# Side-chain changes in a nanobody against a FeoA-like domain

The target was the ferrous iron transporter FeoA-like domain-containing protein from Thermoprotei.

Target sequence: MIPLSTAQEGSLVRVVNVMSGKGLMLRLAELGITPGSIVRVVKVFGSGPILLDVKGSRIAIGRGAAMKIFVEVIGGER

Starting nanobody, numbered sequentially along the chain: QVQLVESGGGLVQAGGSLRLSCAASGRTSSLDNTGWFRQAPGKEREIVGAILLGSGETYYADSVRGRVTISRDYAQNTVYLQMNSLKPEDTAVYYCAASRGHPFIIALRESAFDYWGQGTQVTVSS

The two are predicted to dock like this:
């Protein structure tokens, strides 16, 4: 289990836990990011946000928020 | 109660540069994110990039990555799109858009943005 902020570009991850306040947690749920969800890490920019694919939707998430989402790596690149 | 006005568009030669401005007015303290979109004739509007106003983190679409920079001026409630190495395929109407949502996360689609400017034309000649 690792923070989403440390996941490598191209990895496929499963959300294990979200350790945020209620506001971010609710927004993530609205975007399909809840425990059990499958998320692909599309791009990891150096000092920029992390680009995710959640069921075909592209979502940009800031590093500070990504630190509060804990995932397990279940695959890579494909 | 938020108004967005783009400026800085115009005609430029290929290889040239332009800086677009998006000035926000009204109840701007509730804005979490600003995005830049563009629409070429006969095409759907597409995202160019976005800035998460809470952190200053920026996202850029692959088609423009390395050639554009988004920045902001908090004192003037203005977000900029600096475009370099312009190509004829960059010709489009450019729109700024703003969202209320969460300062650290945004879906990269038009429906995620609540306020839109009128657009500014950028034309890149060969």
């Amino acid at each position: 289990m690792i923070p989403l902020s440390t996941a490598q570009e191209g990895s496929l991850v499963r959300v294990v836990n979200v350790m945020s306040g209620k506001g971010l947690m609710l927004r993530l749920a609205e975007l399909g990011i809840t425990p059990g969800s499958i998320v692909r890490v599309v791009k990891v920019f150096g000092s920029g946000p992390i680009l995710l694919d959640v069921k075909g939707s592209r979502i940009a998430i800031g590093r500070g928020a990504a630190m509060k989402i804990f995932v397990e790596v279940i695959g890579g690149e494909r | 109660q938020v108004q967005l006005v783009e400026s800085g568009g115009g005609l430029v030669q290929a290889g040239g540069s332009l800086r677009l401005s998006c000035a926000a007015s009204g109840r701007t303290s509730s804005l979490d994110n600003t995005g830049w979109f563009r629409q070429a004739p006969g095409k759907e509007r597409e995202i160019v990039g976005a800035i998460l106003l809470g952190s200053g983190e920026t996202y850029y679409a692959d088609s423009v990555r390395g050639r554009v920079t988004i920045s902001r001026d908090y004192a003037q409630n203005t977000v900029y799109l600096q475009m370099n190495s312009l190509k004829p395929e960059d010709t489009a109407v450019y729109y700024c858009a703003a969202s209320r949502g969460h300062p650290f996360i945004i879906a990269l689609r038009e429906s995620a943005f609540d306020y839109w400017g009128q657009g500014t034309q950028v034309t890149v000649s060969s």

All structures and changes in binding described here were computed, not measured.

## Glutamate in place of Ala107

Due to glutamate in place of the binder's Ala107, the predicted interaction was reinforced. This CDR3 alanine had only grazed the target's Leu31, Arg58 and Ile59. Glutamate rested against Leu31 and formed a salt bridge with Arg27 on the same helix, probably because it offered both reach and a complementary charge. The design became the incumbent, the best so far and the basis for further changes.

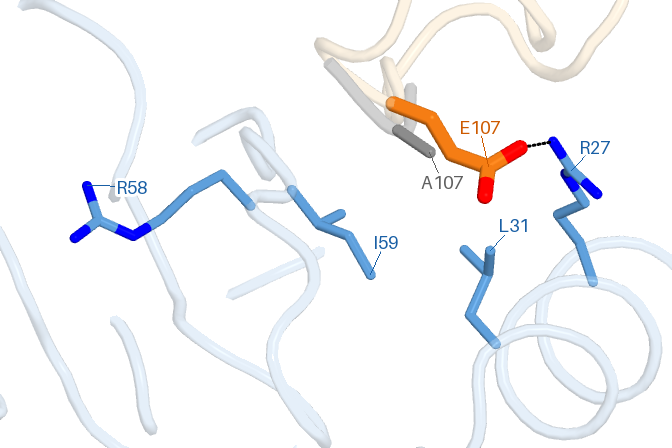
Glutamate (orange) in place of Ala107 (gray), with the target's Arg27, Leu31, Arg58 and Ile59 (blue). In every panel, a dashed line is a polar contact in that particular model; a bond that most other predictions lack is treated as absent in the text.

## Leucine in place of Ile106, phenylalanine in place of Leu108

In this model, leucine in place of Ile106 and phenylalanine in place of Leu108 left the binder far worse at binding. Position 106 kept its backbone hydrogen bond to the target's Ala60. Position 108, however, lost its backbone bond to Arg58 and shifted from the target's Leu51 and Arg58 toward Ile59 and Ala60. The pair apparently disturbed the fit of CDR3 along this strand, though neither change could be blamed alone.

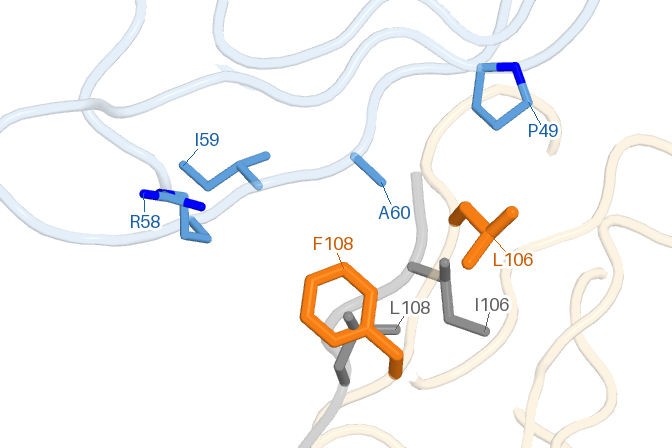
Leucine in place of Ile106 and phenylalanine in place of Leu108, with the old binder overlaid on the new pose, near the target's Pro49, Arg58, Ile59 and Ala60.

## Lysine in place of Glu57

The variant with lysine in place of Glu57 was dropped, with far weaker predicted binding. The CDR2 glutamate had touched the target's Gly62 and hydrogen-bonded to the backbone of Arg63. With lysine, the binder could not be placed reliably. Lysine cannot accept such a bond and would bring positive charge toward an arginine, either of which may have mattered.

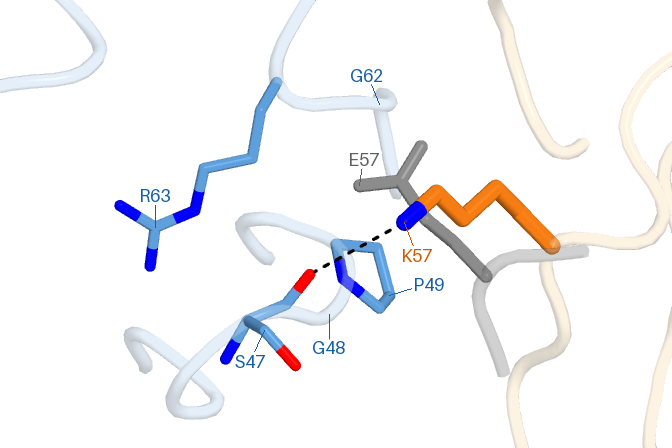
Lysine in place of Glu57, near the target's Gly48, Gly62 and Arg63.

## Tyrosine in place of Leu52

Due to tyrosine in place of Leu52, the computed interaction was severely undermined. The CDR2 leucine had only brushed the target's Gly62. The tyrosine design yielded no trustworthy arrangement of the complex, leaving no contacts to explain the loss, and was set aside.

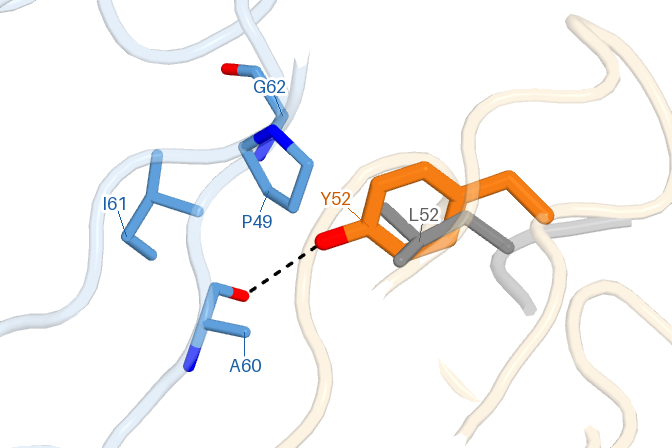
Tyrosine in place of Leu52, near the target's Pro49, Ala60, Ile61 and Gly62.

## Alanine in place of His102

Alanine in place of His102 appeared in the model to leave the binder worse at binding. The CDR3 histidine had lain against the target's Leu24 and Arg27. Alanine reached only Arg27, and the binder's Ile105 lost touch with that arginine. A methyl group was probably too small to cover this helix surface, and histidine stayed.

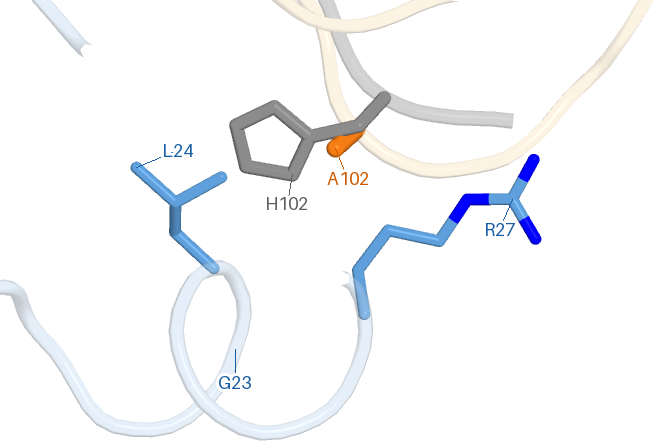
Alanine in place of His102, beside the target's Gly23, Leu24 and Arg27.

## Phenylalanine in place of Leu52

The variant with phenylalanine in place of Leu52 was predicted to bind better and became the incumbent. Where leucine had scarcely reached the target, the ring settled against its Pro49, Ala60 and Gly62. These small, nonpolar residues offer a good seat for a flat hydrophobic group. Tyrosine differs only by a hydroxyl, so its earlier result suggested that the site lacked room or a partner for that group.

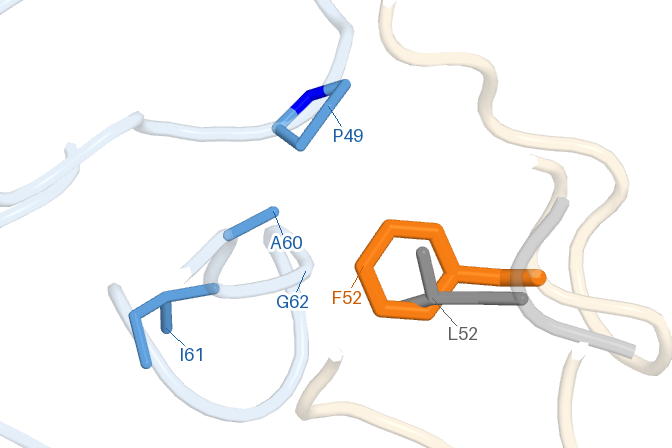
Phenylalanine in place of Leu52, with the target's Pro49, Ala60, Ile61 and Gly62.

## Tryptophan in place of Ile106

Due to tryptophan in place of Ile106, the predicted interaction was greatly weakened, and the incumbent stood. Isoleucine had made a backbone hydrogen bond with the target's Ala60, whereas the tryptophan design had no dependable pose. The bulky indole may have obstructed the close approach of the two backbones.

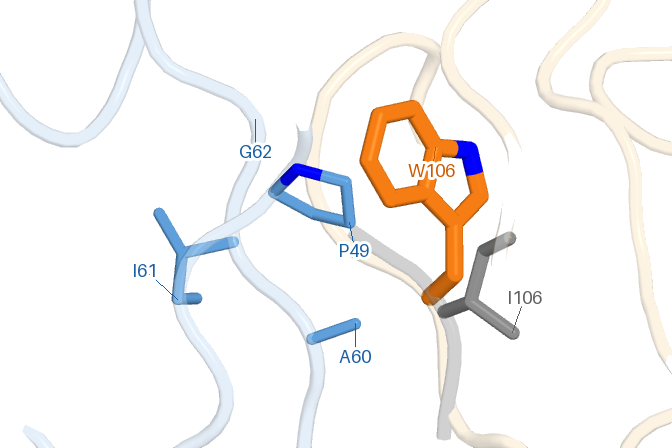
Tryptophan in place of Ile106, near the target's Pro49, Ala60, Ile61 and Gly62.

## Tyrosine in place of Leu108

In this model, tyrosine in place of Leu108 made binding much poorer. Like leucine, it touched the target's Leu51 and Arg58 and bonded to the Arg58 backbone. Elsewhere, the binder's Tyr59 gained contact with the target's Ala60, and its Phe104 left Gly64. These small shifts did not explain so large a loss. Leucine was retained.

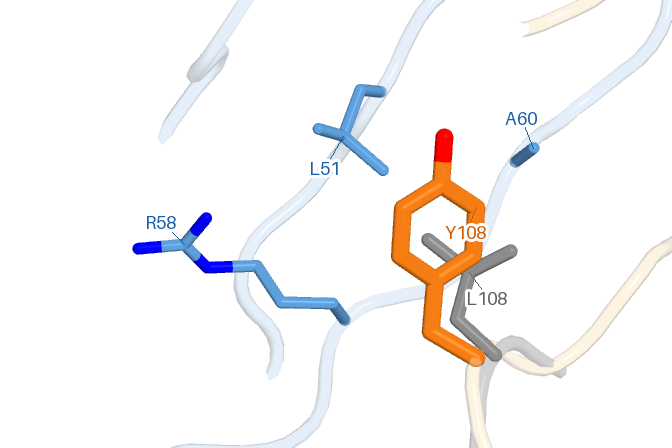
Tyrosine in place of Leu108, with the target's Leu51, Arg58 and Ala60.

## Phenylalanine in place of Ile106

The variant with phenylalanine in place of Ile106 was discarded, its predicted binding far worse. The backbone bond to the target's Ala60 survived, and the ring added contact there. However, the binder's Glu107 lost its salt bridge to Arg27, and its Phe104 parted from Gly64. Accommodating the ring may have displaced neighboring parts of the loop.

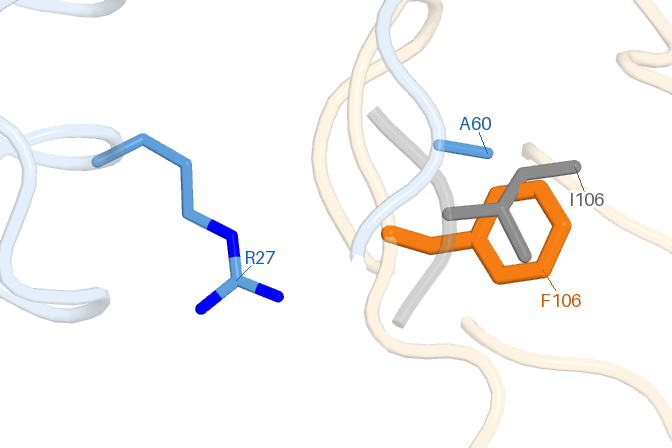
Phenylalanine in place of Ile106, with the target's Arg27 and Ala60.

## Leucine in place of Phe52, histidine in place of Phe104

Due to leucine in place of Phe52 and histidine in place of Phe104, the modelled interaction was undermined. Leucine gave up the ring's contacts with the target's Pro49 and Ala60. Histidine, in CDR3, kept the backbone bond to Gly62 and the contact with Ala65 but lost Gly64. The earlier comparison at position 52 made leucine a likely contributor, while histidine's share was unknown. Neither was adopted.

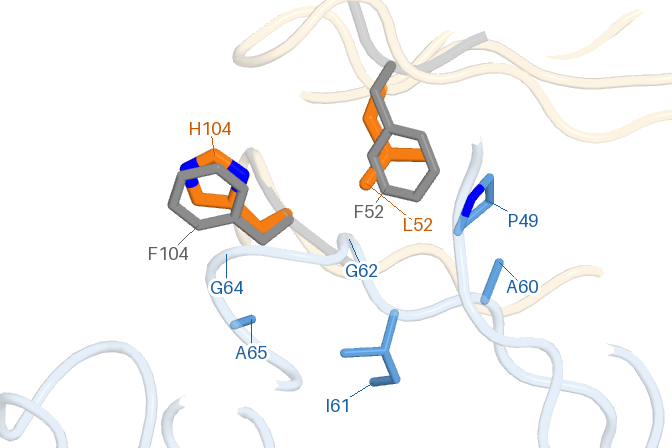
Leucine in place of Phe52 and histidine in place of Phe104, near the target's Pro49, Ala60, Gly62, Gly64 and Ala65.

## Phenylalanine in place of Tyr59

In this model, phenylalanine in place of Tyr59 left the binder no better or worse at binding. The CDR2 ring stayed against the target's Phe45 while exchanging Leu51 for Pro49 and Ala60. The hydroxyl thus seemed dispensable on this hydrophobic patch. The incumbent kept its tyrosine.

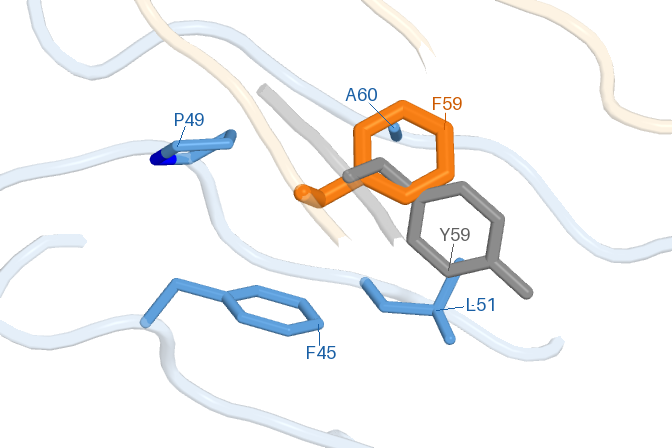
Phenylalanine in place of Tyr59, with the target's Phe45, Pro49, Leu51 and Ala60.

## Arginine in place of Gly54, glutamate in place of Phe104

The variant with arginine in place of Gly54 and glutamate in place of Phe104 bound better in the prediction and became the incumbent. Position 54, in CDR2, made no lasting contact with the target before or after. Glutamate kept the backbone bond to the target's Gly62, lost contact with Gly64 and added a hydrogen bond to the Ala65 backbone. A carboxylate can suit the exposed amides at the start of a helix, but neither change was tried alone, so the gain belonged to the pair.

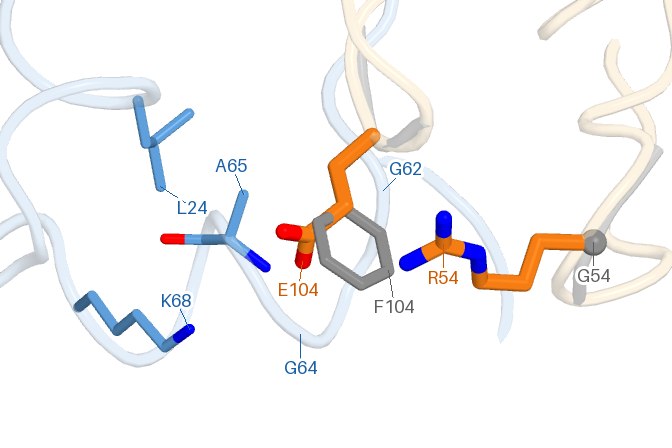
Arginine in place of Gly54 and glutamate in place of Phe104, with the target's Gly62, Gly64, Ala65 and Lys68.

## Tyrosine in place of Phe52, valine in place of Glu57

Due to tyrosine in place of Phe52 and valine in place of Glu57, the predicted interaction was badly undermined, and no reliable pose emerged. The phenylalanine had covered the target's Pro49 and Ala60 through Gly62, while the glutamate had bonded to the Arg63 backbone. Valine's side chain cannot make that bond, but tyrosine had already fared poorly alone, so valine's own cost was uncertain. Both were dropped.

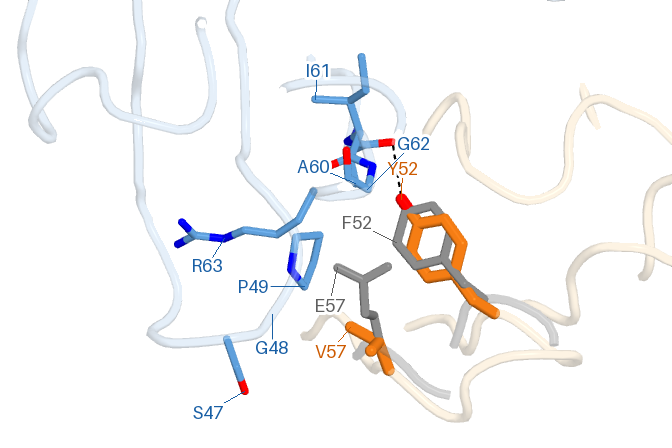
Tyrosine in place of Phe52 and valine in place of Glu57, near the target's Gly48, Pro49, Ala60, Gly62 and Arg63.

## Glycine in place of Ser99

Glycine in place of Ser99 appeared to leave modelled binding about the same. Neither residue engaged the target consistently from this CDR3 position, which probably explained the indifference. Serine remained.

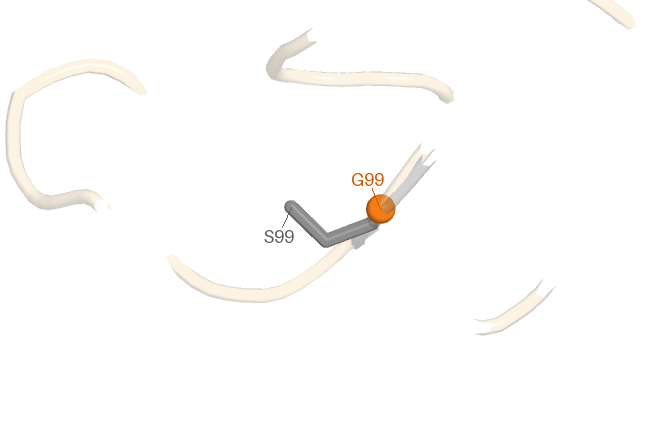
Glycine in place of Ser99, with no target residue close enough to be drawn.

## Tyrosine in place of His102, glycine in place of Ile106

The variant with tyrosine in place of His102 and glycine in place of Ile106 was predicted to bind worse and was dropped. Tyrosine added contact with the target's Gly23 and a hydrogen bond to the Leu24 backbone, while glycine preserved the backbone bond to Ala60. Farther away, the binder's Tyr59 left the target's Leu51, and its Arg65 left Phe45. Glycine may have loosened the loop, although the two effects were not separated.

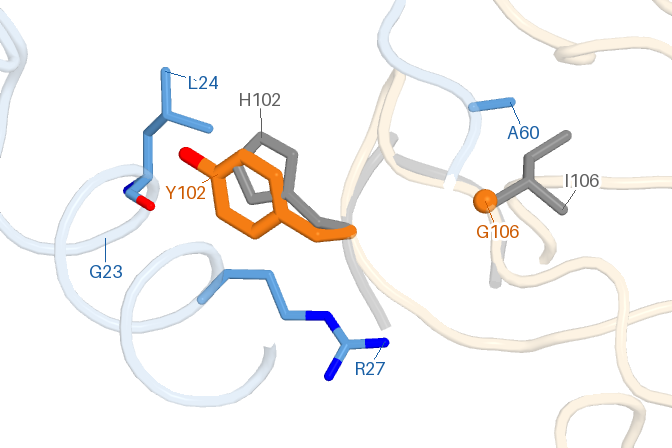
Tyrosine in place of His102 and glycine in place of Ile106, with the target's Gly23, Leu24, Arg27 and Ala60.

## Leucine in place of Phe52

Due to leucine in place of Phe52, this time alone, the computed interaction was weakened. Contacts with the target's Pro49, Ala60 and Ile61 disappeared, leaving a glancing touch on Gly62, and the binder's Glu57 also lost Pro49. This supported the inference that the ring filled space that leucine could not. Phenylalanine stayed.

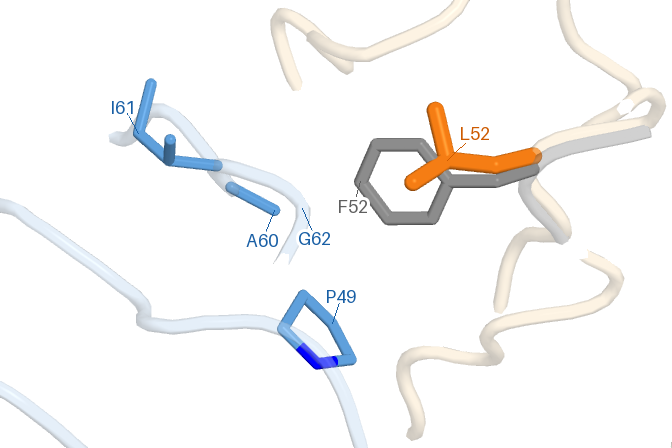
Leucine in place of Phe52, with the target's Pro49, Ala60, Ile61 and Gly62.

## Aspartate in place of Glu104

In this model, aspartate in place of Glu104 left binding essentially unchanged, and the incumbent stood. The shorter acid kept the backbone bond to the target's Gly62 and still touched Ala65, but no longer hydrogen-bonded to it. That bond therefore seemed inessential.

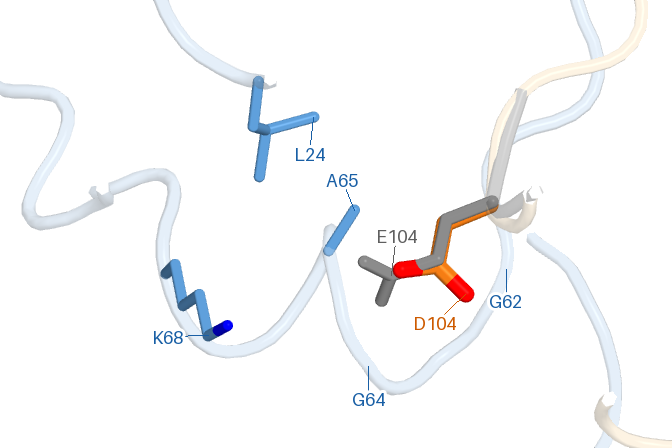
Aspartate in place of Glu104, with the target's Gly62, Gly64, Ala65 and Lys68.

## The resulting design

The best design carried Phe52, Arg54, Glu104 and Glu107. It was predicted to bind far better than the starting nanobody, through a confidently modelled interface.

Final sequence: QVQLVESGGGLVQAGGSLRLSCAASGRTSSLDNTGWFRQAPGKEREIVGAIFLRSGETYYADSVRGRVTISRDYAQNTVYLQMNSLKPEDTAVYYCAASRGHPEIIELRESAFDYWGQGTQVTVSS

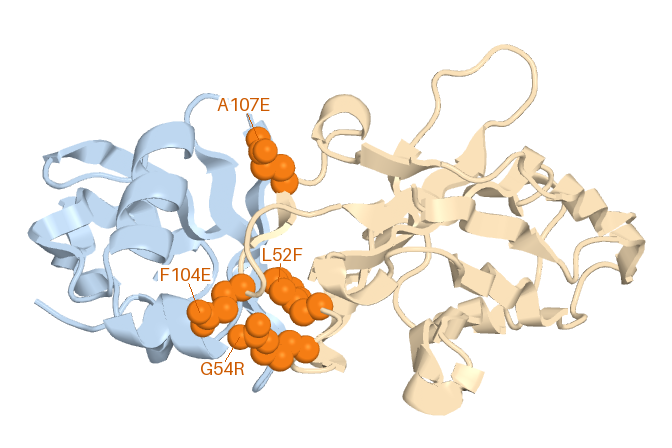
The final complex, with the target in pale blue, the binder in pale orange and the side chains that differ from the start as orange spheres.

## What the predictions favored

The predictions favored a CDR3 whose positions 104, 106 and 108 bonded backbone to backbone with the target's Gly62, Ala60 and Arg58. Isoleucine at 106 and leucine at 108 fared best, and every design with an aromatic residue at either was far worse. Against the target's helix, the binder's Ile105 supplied hydrophobic contact around Leu28 and Leu31, His102 outperformed alanine beside Leu24, and Glu107 paired with Arg27. Either acid served at 104, though glutamate's benefit was seen only together with Arg54.

In CDR2, the predictions favored phenylalanine at 52 over the target's Pro49 and Ala60, glutamate at 57 beside the Arg63 backbone, and tyrosine or phenylalanine at 59 against Phe45. The binder's framework Asp62 also formed a salt bridge with the target's Lys43, but was never varied. The clearest choices to avoid were tyrosine at 52, lysine at 57 and large rings at 106 or 108.